Biochemist: Our starting design is a 67-residue minibinder: MSLKEIFDKIDKLLAEYLGLGGPEYLKFEQDSENVYMYINGMIVAKSYDELKAYLEYVERRVAKALR

Its target is the UPF0102 protein HXK82_05035 from a Lachnospiraceae bacterium: MLNKRTVGTNGEERALSFLQDHNVRILDQNYRNRCGEIDLILKDQSYLVFLEVKYRKNSCLGAPQEAVTLRKQKTICLVADIYLLSHHVHPDTPIRFDVLALWASASGAYRFEWIKNAFPYRR

Computed backbone of the complex, before any changes:
């Protein structure tokens, strides 16, 4: 009876801390609209990045595309389109969709896998 | 191009190519001095000139999406 559903929020805080150590600029967190939600929006050098945080039960090496369903990918792209339109993002700005996978080891330390370009811009 | 024509063209472009048309995403208002357009509650144009520029921006974004 110790289990509370706060893991998603704590995972996003840990993902944010990890990303801040990697020379990115966080633009928004939990960006949502009527179409859905994007966990993080950030700038990585020239790229505007829409990033999904995924909590894993164990090591998730080797298959980031399978971790985000095609339906979820389409939803993220639709939400991203609203962000782009609302913020007047220049059409030539390179866009990227990333996944940051994380899991806790037995010691409570967190491991991260940042999969850049995890899926394409879907229409 | 009239205000109505510009708005209708933006609405059509967003609906057909990005799935983002209609009153749940787009809002158009005017007062005695200006016109205003909103996307998802955020203002994107505050005058006729800005609305024309926004149409050109949407056209460019749609063109990018088709490539």
């Amino acid at each position: 009876m110790l289990n509370k559903r706060t893991v998603g929020t704590n995972g996003e805080e840990r993902a944010l801390s990890f990303l801040q150590d990697h020379n990115v600029r966080i633009l928004d967190q939990n960006y949502r609209n009527r179409c859905g939600e994007i966990d993080l929006i950030l700038k990585d050098q020239s790229y505007l990045v829409f990033l999904e945080v995924k909590y894993r039960k164990n090591s998730c090496l080797g298959a980031p595309q399978e971790a985000v369903t095609l339906r979820k990918q389409k939803t993220i792209c639709l939400v991203a389109d609203i962000y782009l339109l609302s913020h007047h993002v220049h059409p030539d700005t390179p866009i990227r969709f990333d996944v940051l996978a994380l899991w806790a080891s037995a010691s409570g330390a967190y491991r991260f896998e940042w999969i850049k370009n995890a899926f394409p811009y879907r229409r | 191009m009239s205000l109505k024509e510009i708005f209708d063209k933006i609405d059509k472009l967003l609906a057909e190519y990005l799935g983002l048309g209609g009153p749940e995403y787009l809002k158009f208002e005017q007062d005695s001095e200006n016109v205003y357009m909103y996307i998802n509650g955020m203002i994107v144009a505050k005058s006729y000139d800005e609305l024309k520029a926004y149409l050109e921006y949407v056209e460019r974004r749609v063109a990018k999406a088709l490539r």

How does the binder sit?

Structural biologist: Its second helix lies along the target's L84 to D92, where a helix gives way to a loop. Its third strand meets target S86 to H88, its loops gather around I82, and its first helix reaches L85 and R123. Every structure and outcome we discuss is computed rather than measured.

Biochemist: Give me a call on N to E at position 40: keep, cut, or indifferent?

Structural biologist: Keep; predicted binding improves, and this mutant becomes the parent sequence. The loop residue stays against target I82 but trades N33 for R34. An acidic side chain probably suits that positively charged neighbor.

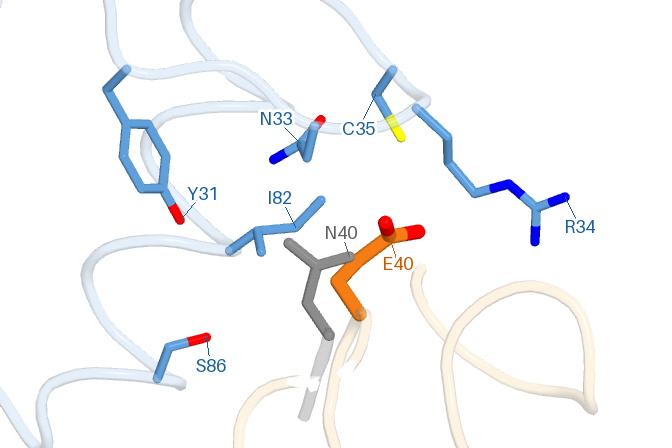
N to E at position 40 near target N33, R34 and I82, with the old side chain gray, the new one orange and target residues blue. Throughout, dashed lines are the polar contacts of just the one model drawn; the discussion ignores those that don't recur across predictions.

Biochemist: Would Y to E at position 25 strengthen the binder's grip?

Structural biologist: No, the modelled grip weakens. This loop position gains a salt bridge to target R34 but gives up packing on C35 and I82. Binder Y17 gains contacts, while L20 leaves target L78, D81 and I82. The lost nonpolar packing may outweigh the gains.

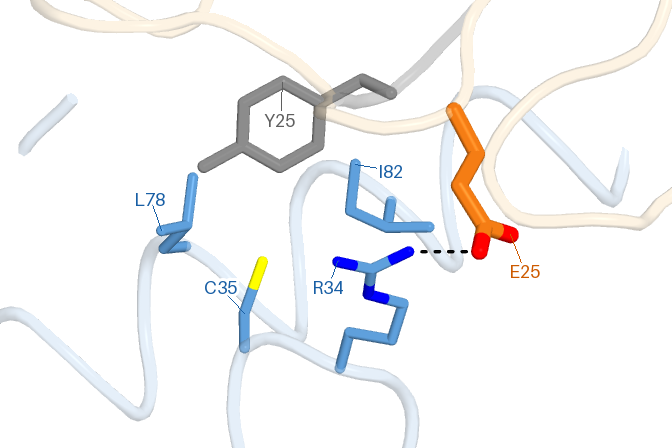
Y to E at position 25, with target R34, C35 and I82.

Biochemist: Rank R to F at position 61 against the parent sequence.

Structural biologist: The mutant is predicted to bind more strongly and is carried forward. This second-helix residue loses hydrogen bonds to the backbone of target V89 and H90 but still rests on L84 and L85. A hydrophobic ring plausibly suits those leucines better. Binder E40 also gains a hydrogen bond to target R34's backbone, though some packing elsewhere goes.

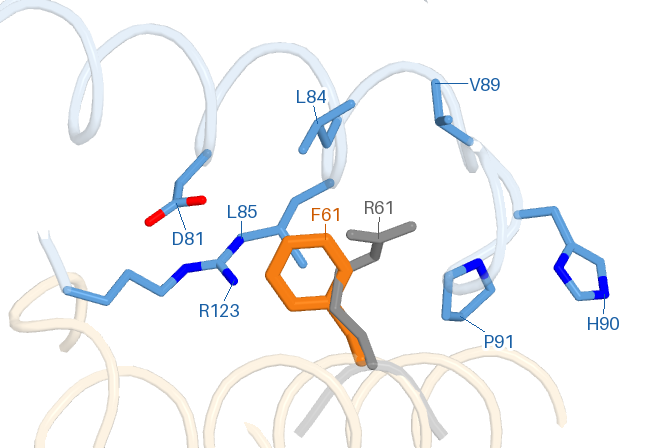
R to F at position 61, with target L84, L85, V89 and H90.

Biochemist: Keep, cut, or indifferent on V to Y at position 44?

Structural biologist: Cut; predicted binding is far worse. The third-strand valine nestles against target S86 and H88, with a backbone hydrogen bond to H88. Tyrosine may be too bulky, but the mutant cannot be placed reliably, so its contacts are unknown.

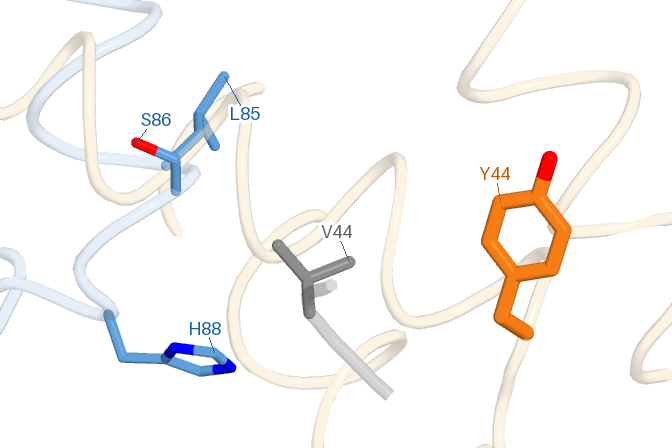
V to Y at position 44, laid onto the parent's pose beside target L85, S86 and H88.

Biochemist: Would F to H at position 61 tighten the grip?

Structural biologist: No, it is expected to loosen greatly. Histidine still touches target L84 and L85, so the contacts alone don't explain the drop. Its more polar ring may be a poor partner for leucines.

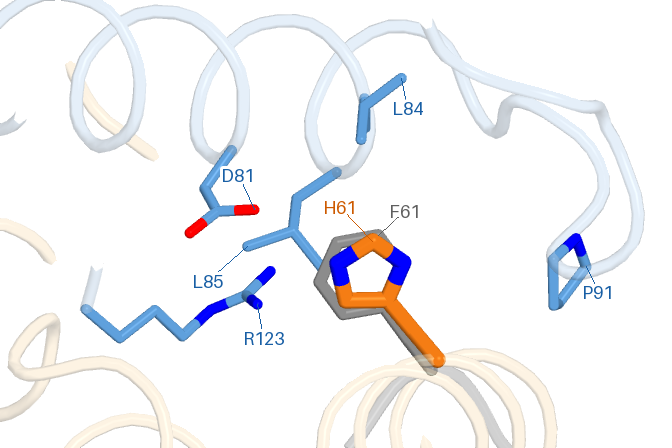
F to H at position 61, with target L84 and L85.

Biochemist: Which binds more strongly, E to N at position 40 or the parent sequence?

Structural biologist: The parent, by prediction. Returning to asparagine leaves only target I82, losing the packing on N33 and R34 along with the salt bridge and hydrogen bond to R34. That supports a role for the negative charge.

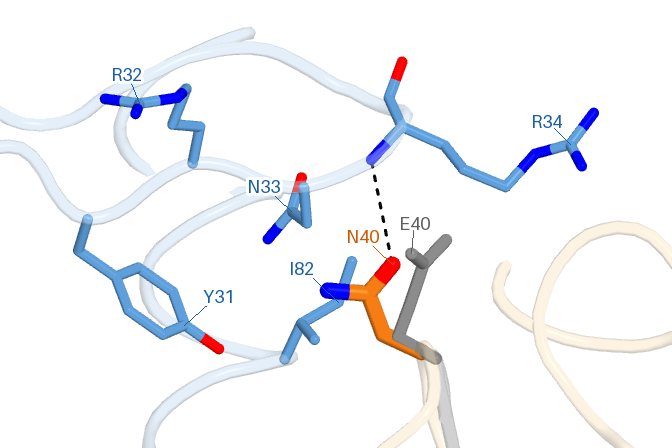
E to N at position 40, with target N33, R34 and I82.

Biochemist: What's your call on V to L at position 44?

Structural biologist: Cut; computed binding falls sharply. Leucine keeps target S86 but loses both the packing and the backbone hydrogen bond with H88, and binder E40 loses its bond to target R34's backbone. Compact, beta-branched valine favors strands and seems to fit where neither larger replacement does.

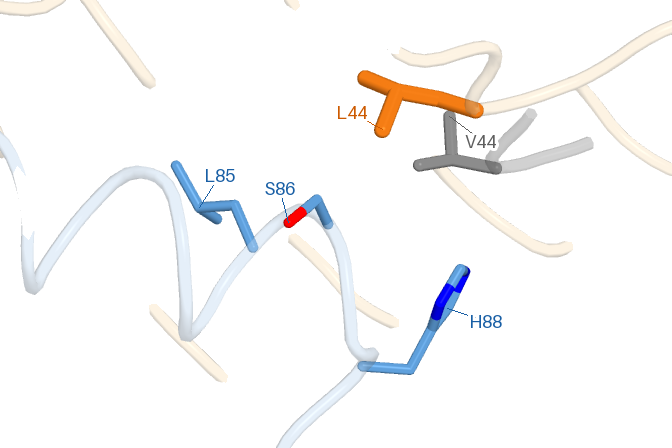
V to L at position 44, with target S86 and H88.

Biochemist: Would Y to M at position 25 strengthen binding?

Structural biologist: No, predicted binding stays roughly level, so tyrosine remains. Methionine holds target I82 while letting go of R34 and C35. Taken with the glutamate mutant, this suggests that nonpolar contact with I82 matters more than the ring.

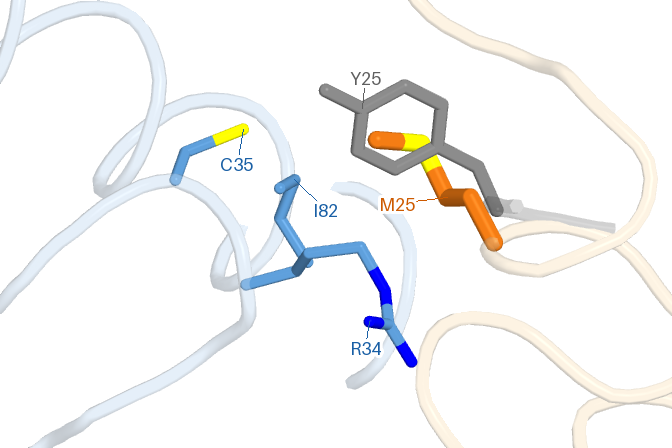
Y to M at position 25, with target R34, C35 and I82.

Biochemist: Rank D to E at position 11 against the parent sequence.

Structural biologist: They look equivalent in the predictions, and the parent stands. Neither acid makes lasting contact with the target from this spot on the first helix.

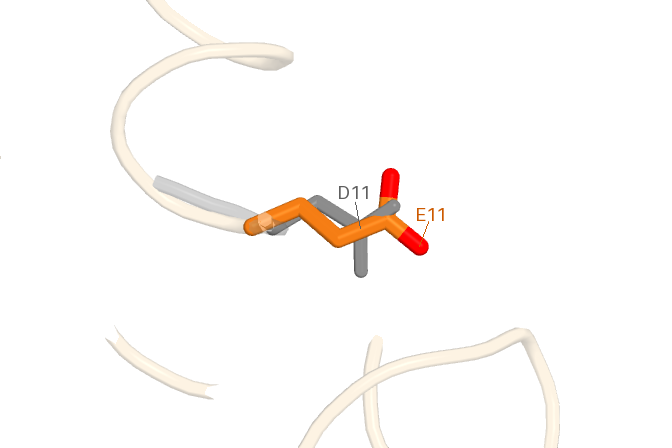
D to E at position 11, with no target residue near enough to draw.

Biochemist: Give me a call on K to W at position 64.

Structural biologist: Cut; modelled binding worsens. On the second helix, lysine lies against target P91 and forms a salt bridge with D92. Tryptophan touches P91, I95 and Y121 and hydrogen-bonds to P91's backbone, yet that apparently fails to make up for the lost charge pair.

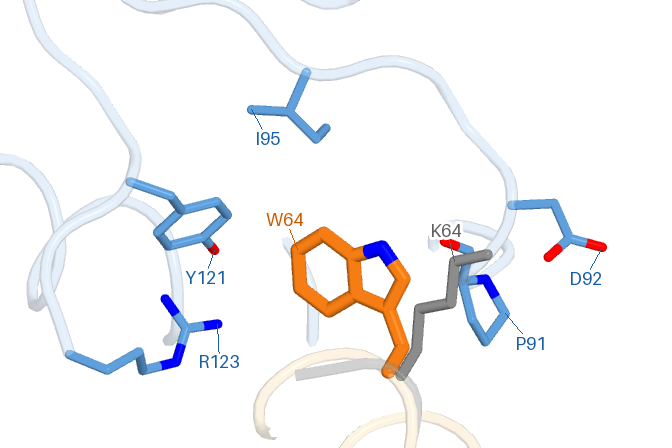
K to W at position 64, with target P91, D92, I95 and Y121.

Biochemist: Would F to A at position 61 improve the hold?

Structural biologist: No, the predicted hold is far weaker. Alanine loses target L84 and L85 and only grazes P91. A methyl group is presumably too small to cover the leucines.

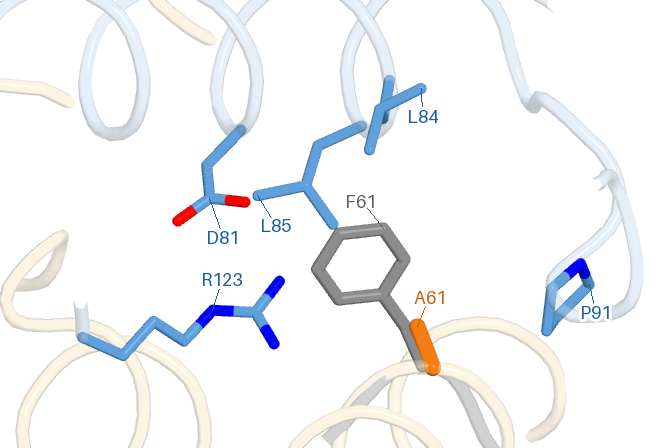
F to A at position 61, with target L84, L85 and P91.

Biochemist: How does A to Q at position 65 rank against the parent sequence?

Structural biologist: The parent is expected to bind more strongly. Near the second helix's end, this residue shifts from target R123 to Y121. Binder L18 picks up R123, but V44 stops packing against target H88, which may be the cost.

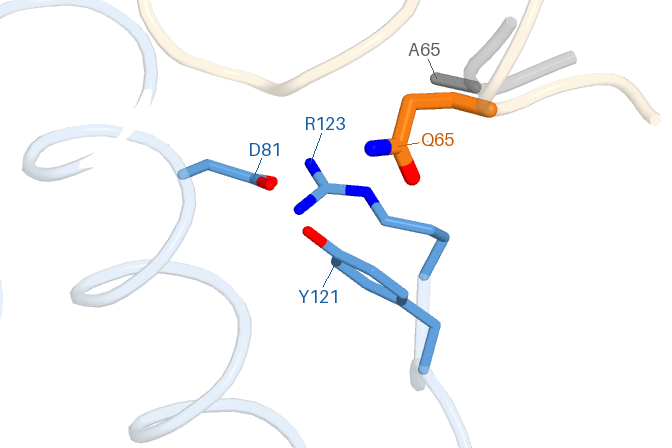
A to Q at position 65, with target Y121 and R123.

Biochemist: Keep, cut, or indifferent on L to I at position 20?

Structural biologist: Keep; computed binding improves, giving a new parent sequence. The loop residue retains target L78 and I82 and adds D81, while binder L18 gains target R123. Isoleucine's branching may fit this face of the target helix more closely.

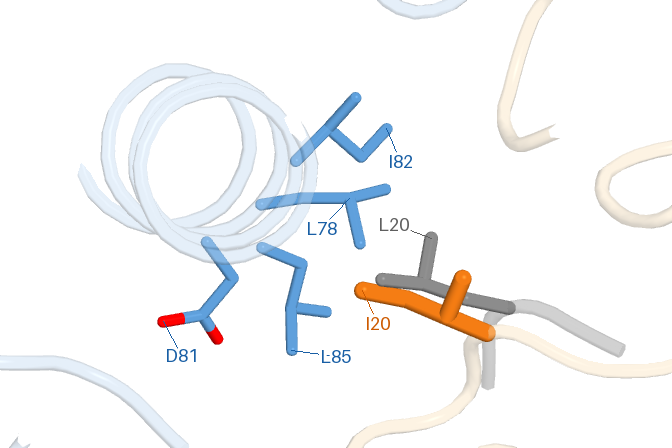
L to I at position 20, with target L78, D81 and I82.

Biochemist: Would S to G at position 32 strengthen the grip?

Structural biologist: No, predicted binding is about the same, so serine stays. This loop position has no persistent contact with the target in either form.

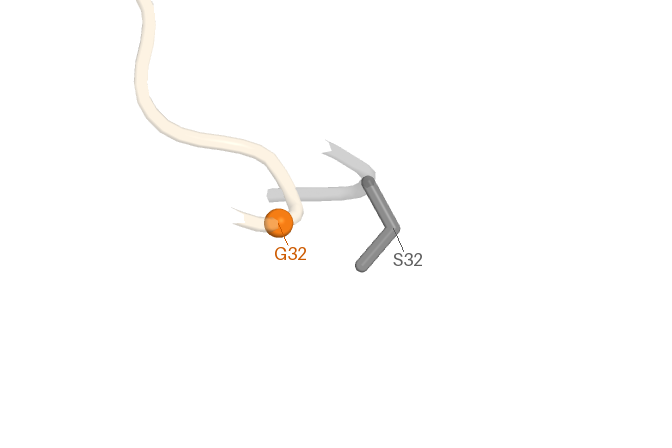
S to G at position 32, with the parent laid onto the new pose and no target residue near enough to draw.

Biochemist: Rank K to D at position 64 against the parent sequence.

Structural biologist: The parent is predicted to bind far more strongly. The salt bridge to target D92 gives way to two neighboring negative charges, which likely repel. Packing on P91 also goes, as does binder R60's hydrogen bond to target H90.

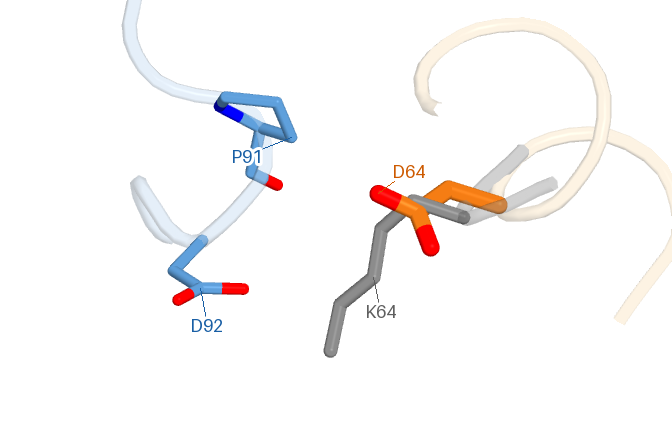
K to D at position 64, with target P91 and D92.

Biochemist: What's your call on Y to H at position 54?

Structural biologist: Cut; modelled binding is much worse. From the second helix, tyrosine leans on target H88 and hydrogen-bonds to L85's backbone. Histidine keeps the packing but bonds to H88 instead, probably being too short to reach L85. Binder R60 again loses its bond to target H90.

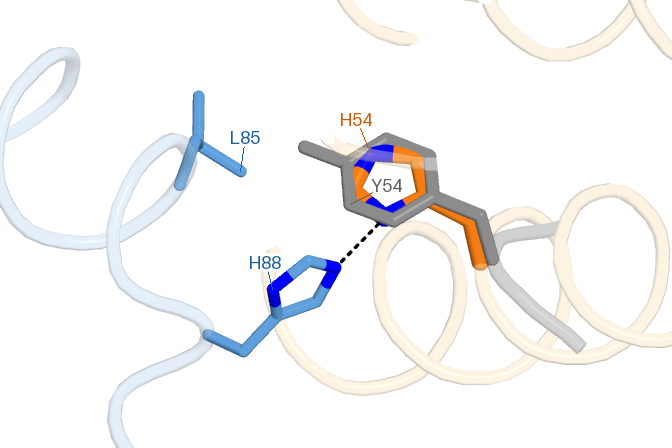
Y to H at position 54, with target L85 and H88.

Biochemist: Which design comes out best overall?

Structural biologist: The one carrying N to E at position 40, R to F at position 61 and L to I at position 20. It is predicted to bind far better than the start, with a confidently modelled interface: MSLKEIFDKIDKLLAEYLGIGGPEYLKFEQDSENVYMYIEGMIVAKSYDELKAYLEYVERFVAKALR

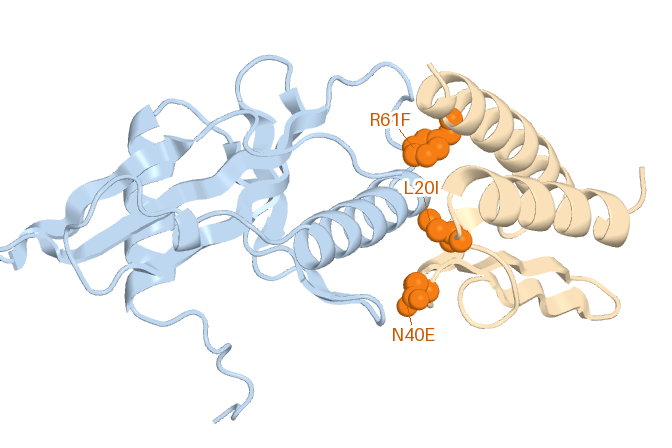
The whole final complex, with the target pale blue, the binder pale orange and side chains that differ from the start as orange spheres.

Biochemist: So what does this target want from a binder?

Structural biologist: The predictions favor hydrophobic cover for the target helix: phenylalanine at binder position 61 over L84 and L85, isoleucine at 20 against L78 and I82, and tyrosine or methionine at 25. Around that patch they favor complementary charges, with glutamate at 40 for target R34 and lysine at 64 for D92. Beside target H88, they prefer a compact valine at 44 and a tyrosine at 54 that reaches L85's backbone.

They argue against larger residues at 44, histidine or alanine at 61, histidine at 54, glutamine at 65, acids at 25 or 64, and trading the salt bridge at 64 for aromatic bulk.